Substitutions in a minibinder against ribosomal protein S9

The starting design is a 92-residue helical minibinder that lays its first two helices against its target, archaeal 30S ribosomal protein S9.

Target: MASKKKGISTKGKKKEAKARATITAGKGVVRINSRSIETIPQEYIRQFIREPIDLCPHISQQVDIEVDAMGGGFVGQAVAARSAIAKALIEYAHDERLKKKFLAYDRLLLVDDPRRVEPKKPLGTKARKRKQLSKR

Starting design: GRPPRKLTEEEAIARRKEMLREMIEGIIEEAEDDDDPEDIEELAEQFSRFLKRIIDARMKRSGLPEAYERFKREVDEAFDEALAEYERRRSQ

This is the structural model for those sequences.
């Protein structure tokens, strides 16, 4: 009798948005809420979600990933889904080199808690010197 | 058939600016829905880095480094202005 495929499930979270990814052996199909990510009309959001997939094409082409995303808004769900997918690829591959690659690329692929050191106020989106930082 | 028309450099840049504006609007809307001021800073940082990675990859392919360097500065300015506008609304 043919063996039953087993899915690995992982979760991503961005504030109120949550995503659960289930990964199984397959042919490279990725869906969010039963719709292929290729149908997302916003190109930049589609590329954002695809980042972990594109970082390991040899694995991604051999798996199917189903994501259930809920809560928050569309951008929050995209962040949560991206993280869930990244984690699923790591668990499926069971490969520390891939995990290190993801962390070096963008640690937010695997860290979905805002446990980051909270004082980001001094720098905004660029160099910390913008506010004539305190004497140090 | 006929080959599709190609965008001029100016048209391609204008299209990317429109995509940037749409993304920033979505980030501001998400932060307002979350009612969490730290969320806009986190989203802005994350998506700014993401856009710059896309821009850097496209610079390698395009051979137009000055236009893409200018667009990277425009990304920074757009996110800085979005953060400043969000903060002004909260300070009123």
């Amino acid at each position: 009798m043919a063996s039953k495929k087993k899915g690995i499930s992982t979760k991503g979270k961005k504030k109120e948005a949550k995503a659960r990814a289930t990964i199984t052996a397959g042919k490279g199909v990725v869906r969010i809420n039963s719709r292929s990510i290729e149908t997302i009309p916003q190109e930049y959001i589609r590329q954002f979600i695809r980042e972990p997939i594109d970082l390991c094409p040899h694995i991604s082409q051999q798996v199917d990933i189903e994501v259930d995303a809920m809560g928050g808004g569309f951008v929050g769900q995209a962040v949560a889904a991206r993280s869930a997918i990244a984690k699923a690829l790591i668990e499926y591959a069971h490969d520390e080199r891939l995990k290190k690659k993801f962390l070096a690329y963008d640690r937010l692929l695997l860290v979905d808690d805002p446990r980051r050191v909270e004082p980001k106020k001094p720098l905004g989106t660029k160099a910390r010197k913008r506010k004539q930082l305190s004497k140090r | 058939g006929r080959p599709p028309r190609k965008l001029t450099e100016e048209e391609a840049i204008a299209r990317r600016k429109e995509m940037l504006r749409e993304m920033i609007e979505g980030i501001i809307e998400e932060a307002e829905d979350d009612d969490d001021p730290e969320d806009i800073e986190e989203l802005a940082e994350q998506f700014s880095r993401f856009l710059k990675r896309i821009i850097d990859a496209r610079m390698k392919r395009s051979g137009l480094p000055e236009a893409y360097e200018r667009f990277k500065r425009e990304v920074d300015e757009a996110f800085d202005e979005a953060l400043a506008e969000y903060e002004r609304r909260r300070s009123q």

Binder Met19, Met23, Leu43, Phe47 and Phe50 cover a largely nonpolar patch formed by target Tyr44, Phe48 and Val75, with salt bridges around the edge. All structures and effects on binding here are computational calls rather than measurements. Each candidate is built on the current lead, initially this design, and compared with it.

1. Glu30→Asp shortens a binder side chain in helix 1 that hydrogen-bonds to the backbone of target Gly73 and Gly76. What happens to binding? Prediction: it improves, and this becomes the current lead. The binder shifts, Asp30 bonds to the backbone of target Phe74, Val75 and Gly76, and binder Arg15 pairs with target Glu43. The gain may come from seating the carboxylate well at the start of a target helix, where backbone NH groups lack partners.

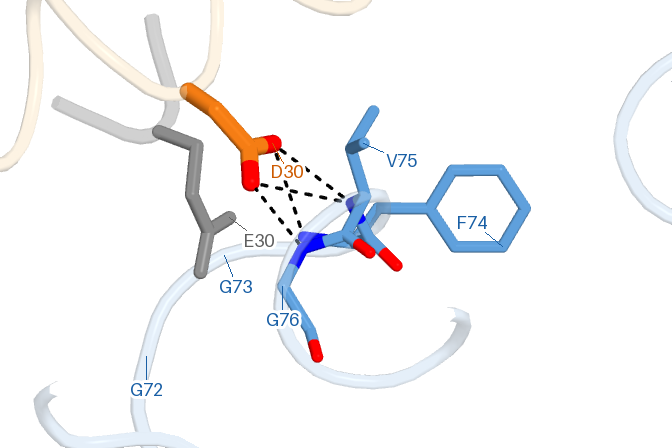
Glu30→Asp beside target Gly72 to Gly76, with the old side chain gray, the new one orange and target residues blue. Each close-up shows one of several predicted models, with close polar atoms joined by dashes; the text counts only contacts that most of the models share.

2. Binder Asp33 makes no lasting contact, while Asp39 in helix 2 forms a salt bridge with target Lys14. Are Asp33→Arg and Asp39→Tyr favourable together? Prediction: yes, and both are carried forward. Arg33 hydrogen-bonds to the backbone of target Gly72, and Tyr39 lies against target Lys14 and Lys15. The Arg15 bridge drops out, but binder Ile27 meets target Val75. Either the new bond or the ring covering the lysine stems could explain the gain.

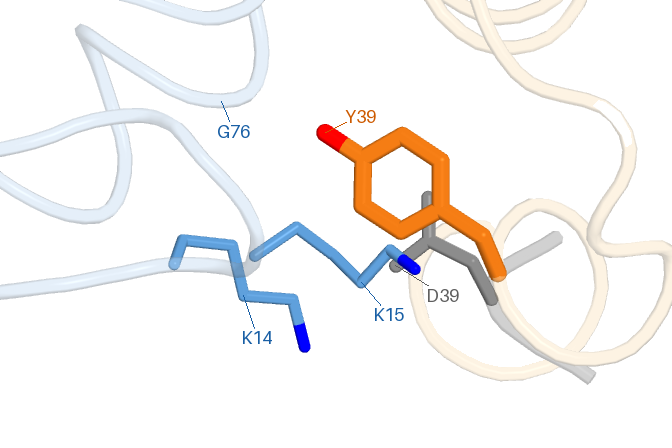
Asp39→Tyr with target Lys14, Lys15 and Gly76.

3. Binder Glu22 grazes target Pro41 to Glu43, Met23 rests on target Tyr44 and Ile45, and Phe71 in helix 3 brushes that tyrosine. Do Glu22→Asp, Met23→Ala and Phe71→Leu strengthen or weaken binding? Prediction: they strengthen it, and all three join the current lead. Asp22, Ala23 and binder Phe47 touch target Tyr44, while Leu71 stands clear. Smaller side chains may let the tyrosine settle better, though no single substitution can take the credit.

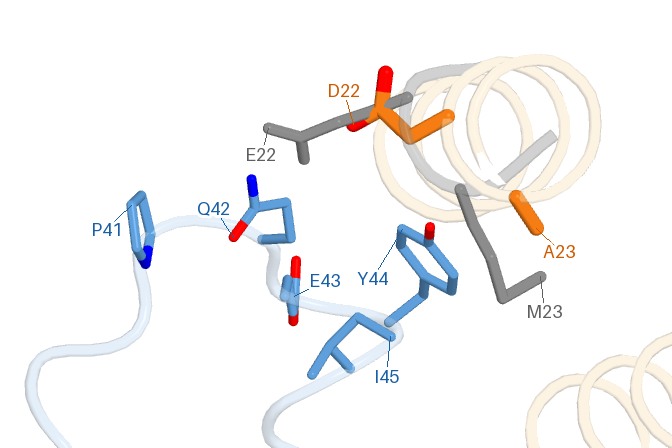
Met23→Ala and Glu22→Asp with target Pro41 to Ile45.

4. Arg53→Gly removes the binder's salt bridges to target Glu51 and Asp106, and Glu87→Arg lies away from the interface. Does the pair bind better? Prediction: no, binding stays about the same, so the lead is kept. Neither new residue touches the target. Repulsion from nearby target Arg82 may have been offsetting the bridges.

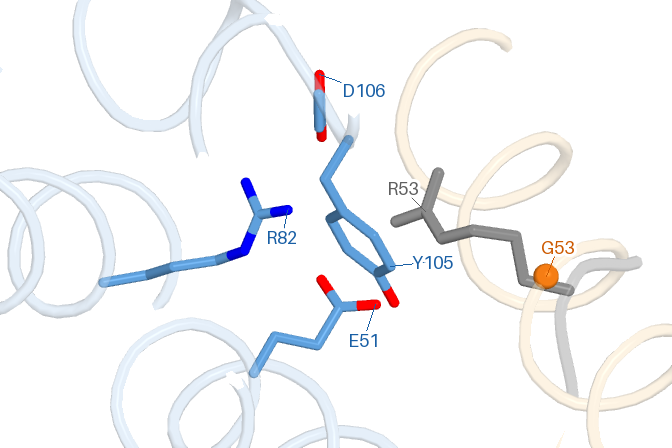
Arg53→Gly with target Glu51, Arg82, Tyr105 and Asp106.

5. Binder Asp34 pairs with target Lys15, Glu42 with target Lys14 and Arg115, and Gln46 leans on target Phe48 and Leu108. What happens with Asp34→Ala, Glu42→Ser and Gln46→Thr? Prediction: binding is roughly unchanged, and the lead stays. Ala34 loses contact, Ser42 hydrogen-bonds to target Lys14 and Asp113, and Thr46 still reaches Phe48. These salt bridges appear dispensable, perhaps because water competes for them.

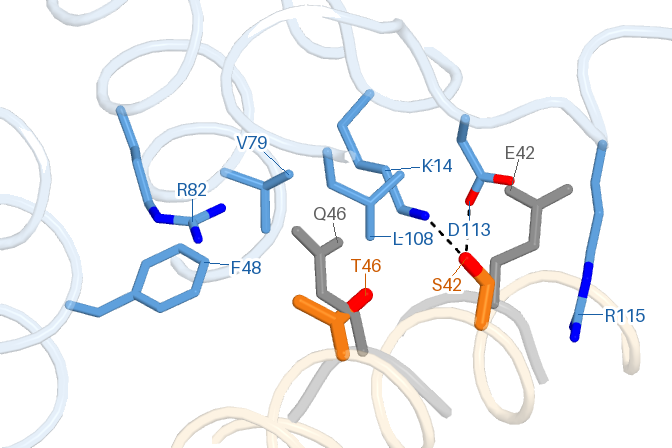
Glu42→Ser and Gln46→Thr with target Lys14, Phe48, Leu108, Asp113 and Arg115.

6. Ile28→Tyr and Ser91→Ala alter binder positions off the interface, and Gln46→Thr alters the one beside target Phe48 and Leu108. Would you call this set favourable? Prediction: neutral, so it is not adopted. Thr46 keeps both neighbours and the other two touch nothing on the target, suggesting that a smaller polar residue suffices at 46.

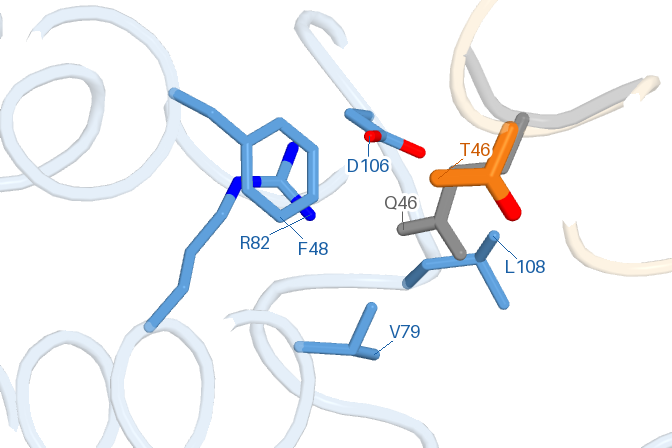
Gln46→Thr with target Phe48, Val79 and Leu108.

7. Binder Met19 lies over target Glu43 and Tyr44, Glu42 bridges target Lys14 and Arg115, and Gln46 meets target Phe48 and Leu108. Do Met19→Ala, Glu42→Asp and Gln46→Leu strengthen or weaken binding? Prediction: they weaken it greatly and are dropped. Ala19 keeps only Tyr44, Asp42 loses both bridges and nears the like-charged target Asp113, and Leu46 trades Leu108 for target Val79. Binder Asp22 and Phe47 also leave Tyr44. Disturbed packing there may matter, but the three effects cannot be separated.

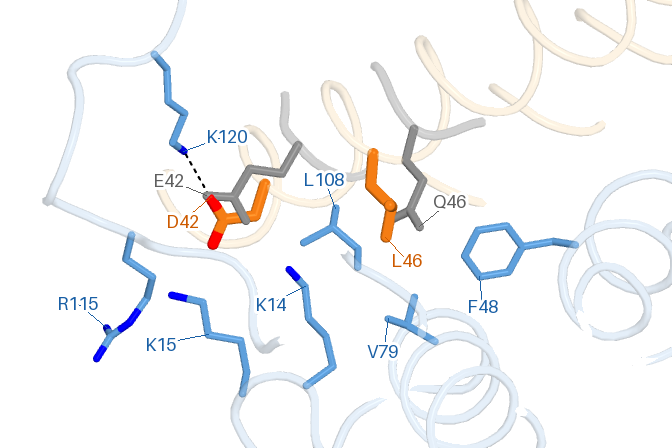
Gln46→Leu and Glu42→Asp with target Lys14, Phe48, Val79, Leu108 and Arg115.

8. In the current lead, binder Arg15 again pairs with target Glu43, while Glu42 holds its two bridges and Gln46 sits by target Phe48. Do Arg15→Lys, Glu42→Gln and Gln46→Glu improve binding? Prediction: no, it stays about level, as does the lead. Binder Lys15 preserves its bridge, Gln42 hydrogen-bonds to target Lys14, and Glu46 pairs with target Lys14 and Arg82 but approaches target Asp106. The gains and losses plausibly cancel.

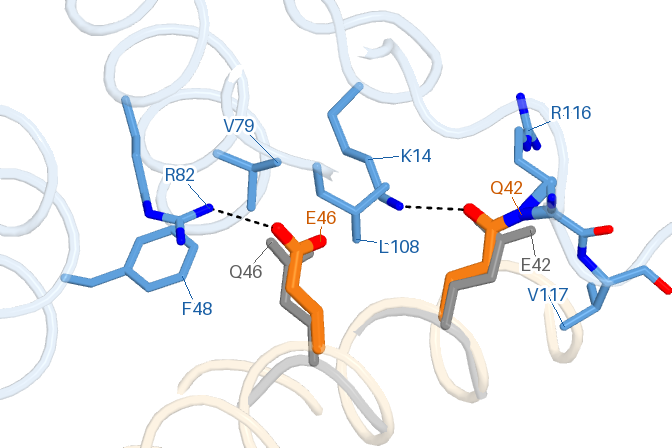
Gln46→Glu and Glu42→Gln with target Lys14, Phe48, Arg82 and Leu108.

9. Glu42→Ser alone removes the binder charge facing target Lys14 and Arg115. What happens to binding? Prediction: very little, and the lead stands. Ser42 hydrogen-bonds to Lys14, so a neutral polar contact seems able to replace both bridges.

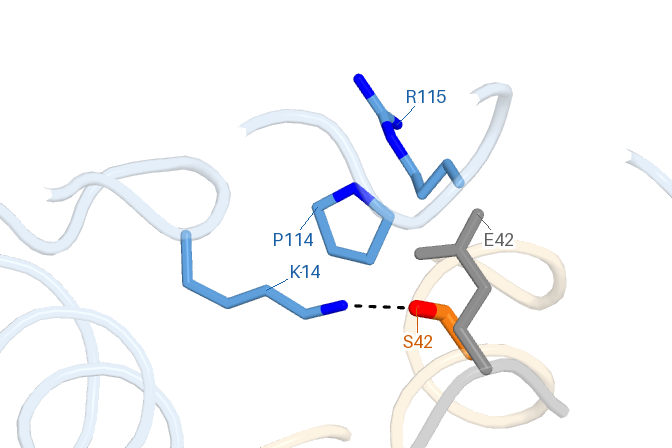
Glu42→Ser with target Lys14, Pro114 and Arg115.

10. Arg15→Tyr replaces the binder's partner for target Glu43, Glu42→Asp shortens its partner for target Lys14 and Arg115, and Lys52→Asn lies outside the interface. Is this combination favourable? Prediction: no, unfavourable, and it is set aside. Tyr15 hydrogen-bonds to Glu43, Asp42 only skims Lys14, and Asn52 makes no contact. Giving up salt bridges at both ends of the interface may be the cost, though the cause is not isolated.

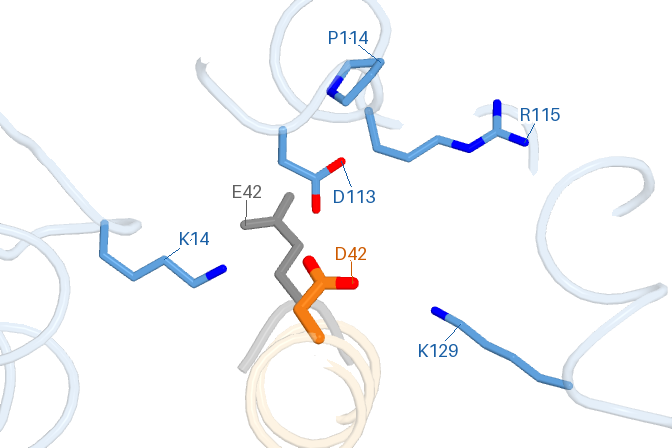
Glu42→Asp with target Lys14, Asp113 and Arg115.

11. Asp34→Ala removes a binder loop charge that attracts target Lys15 but sits near target Glu16, and Ser91→Ala changes a residue with no target partner. Does binding strengthen or weaken? Prediction: neither, so the lead is unchanged. Both alanines stand free of the target. Attraction and repulsion at position 34 may have been roughly balanced.

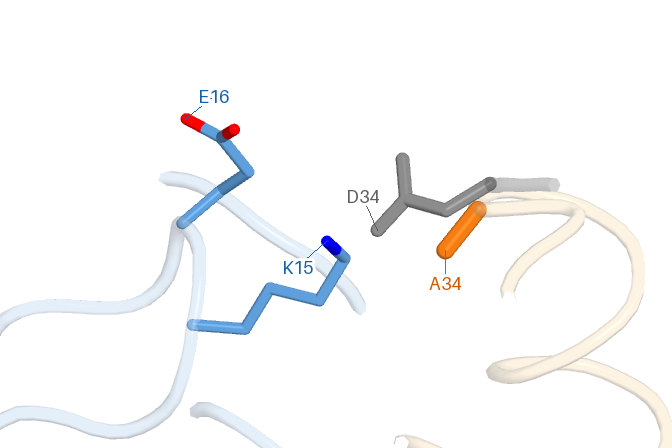
Asp34→Ala with target Lys15 and Glu16.

12. Binder Gln46 touches target Phe48 and Leu108, and Ile54, further along helix 2, rests on target Gln47. Do Gln46→Thr and Ile54→Gln make a better binder? Prediction: no, binding is about the same, and neither is kept. Thr46 retains Phe48, while Gln54 only brushes target Glu51. The isoleucine contact probably contributes little.

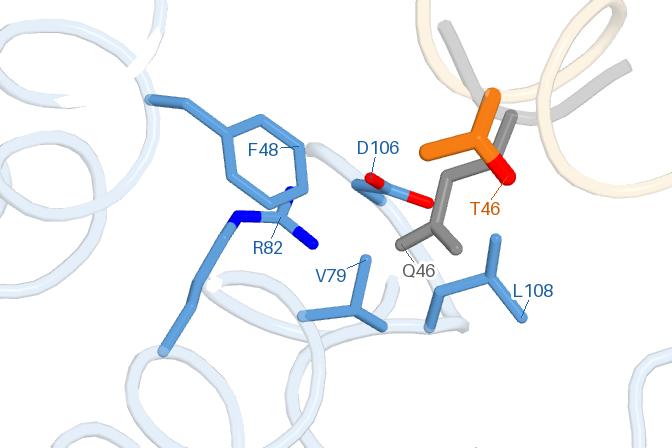
Gln46→Thr with target Phe48, Val79 and Leu108.

13. Ile27→Val trims a binder side chain touching target Val75, and Glu42→Ser removes the bridges to target Lys14 and Arg115. What does that do to binding? Prediction: it is roughly unchanged, and the lead remains. Val27 scarcely reaches Val75, and Ser42 again bonds to Lys14. The Ile27 contact also vanishes in several other neutral candidates, so it looks marginal.

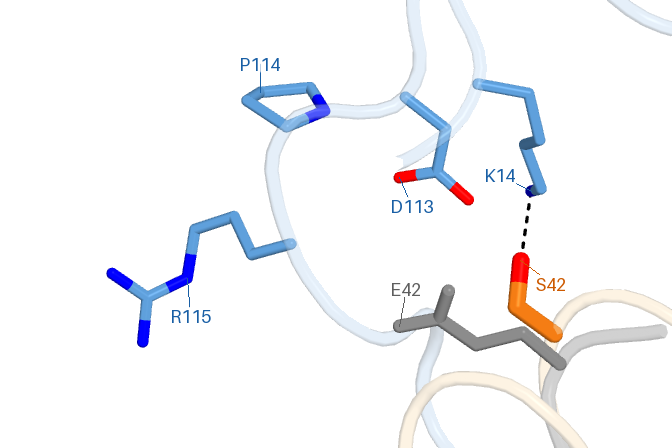
Glu42→Ser with target Lys14, Asp113 and Arg115.

14. Asp30→Glu lengthens the binder acid bonded to the backbone of target Phe74 to Gly76, and Glu42→Asp shortens the one bridging target Lys14 and Arg115. Is the exchange favourable? Prediction: neutral, and it is not carried forward. Glu30 makes the same backbone bonds as the aspartate, and Asp42 keeps the Lys14 bridge. Those bonds may matter more than which acid supplies them, and Asp42 is evidently not always harmful.

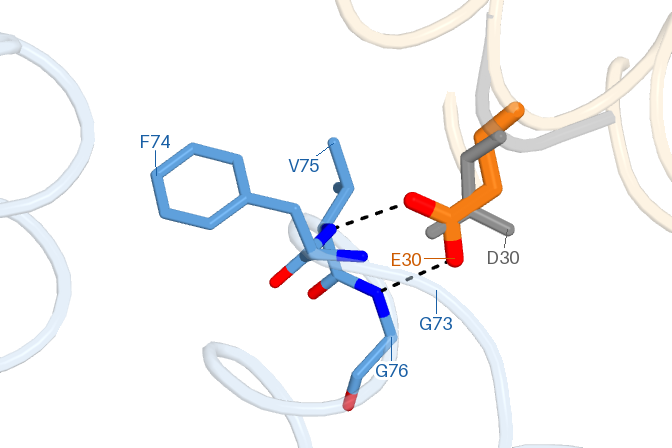
Asp30→Glu with target Gly73 to Gly76.

15. Asp30→Met puts a nonpolar binder residue at that same backbone site, and Phe79→Gln changes a helix 3 residue with no target contact. Will binding strengthen or weaken? Prediction: it weakens sharply, and both are discarded. The binder shifts, and Met30 touches target Gln42, Phe74 and Val75 without the hydrogen bonds. Their loss is a likely cause, though Gln79, which just reaches target Arg130, could also unsettle the binder's fold.

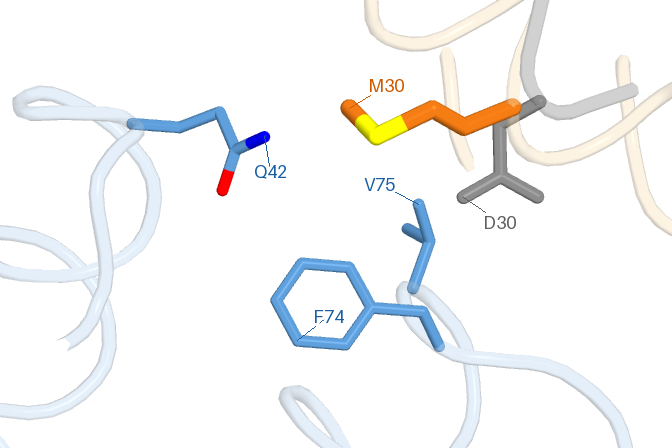
Asp30→Met with target Gln42, Phe74 and Val75, the old binder laid onto the new pose.

16. Ser91→Ala alone changes a residue near the binder's C-terminus, clear of the target. Does it bind better? Prediction: no, about the same, and the lead is retained. Ala91 makes no contact either, which probably explains the lack of effect.

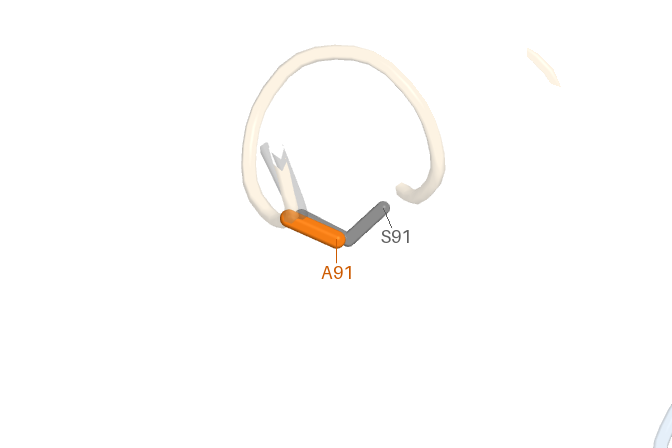
Ser91→Ala, with no target residue close enough to be drawn.

The best design overall is candidate 3, which carries Glu22→Asp, Met23→Ala, Glu30→Asp, Asp33→Arg, Asp39→Tyr and Phe71→Leu. It is predicted to bind far better than the start, with a confidently modelled interface.

Final design: GRPPRKLTEEEAIARRKEMLRDAIEGIIEDAERDDDPEYIEELAEQFSRFLKRIIDARMKRSGLPEAYERLKREVDEAFDEALAEYERRRSQ

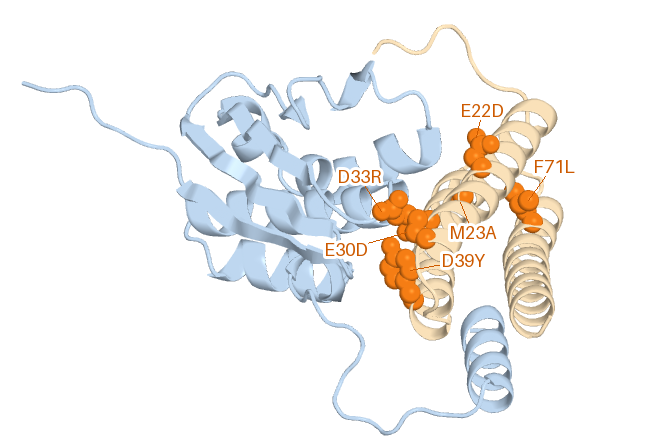
The final complex, with the target pale blue, the binder pale orange and side chains that differ from the start as orange spheres.

The predictions favour an acid at binder position 30, hydrogen-bonded to the backbone of target Phe74 to Gly76. They also favour Arg33 with Tyr39, against target Gly72, Lys14 and Lys15, and small residues at 22 and 23 beside target Tyr44, although these were tested only in groups. Binder Met19, Leu43, Phe47 and Phe50 supply the nonpolar cover for target Tyr44, Phe48 and Val75; the last three were never varied, so their importance is inferred from contacts.

The edges look more forgiving: binder position 42 accepts serine or glutamine, 46 accepts threonine or glutamate, and the bridges from 34 and 53 seem optional. The predictions argue against a nonpolar residue at 30, and for caution about shrinking Met19, putting leucine at 46 or removing the positive charge at 15, each seen only alongside other substitutions in a candidate predicted to bind worse.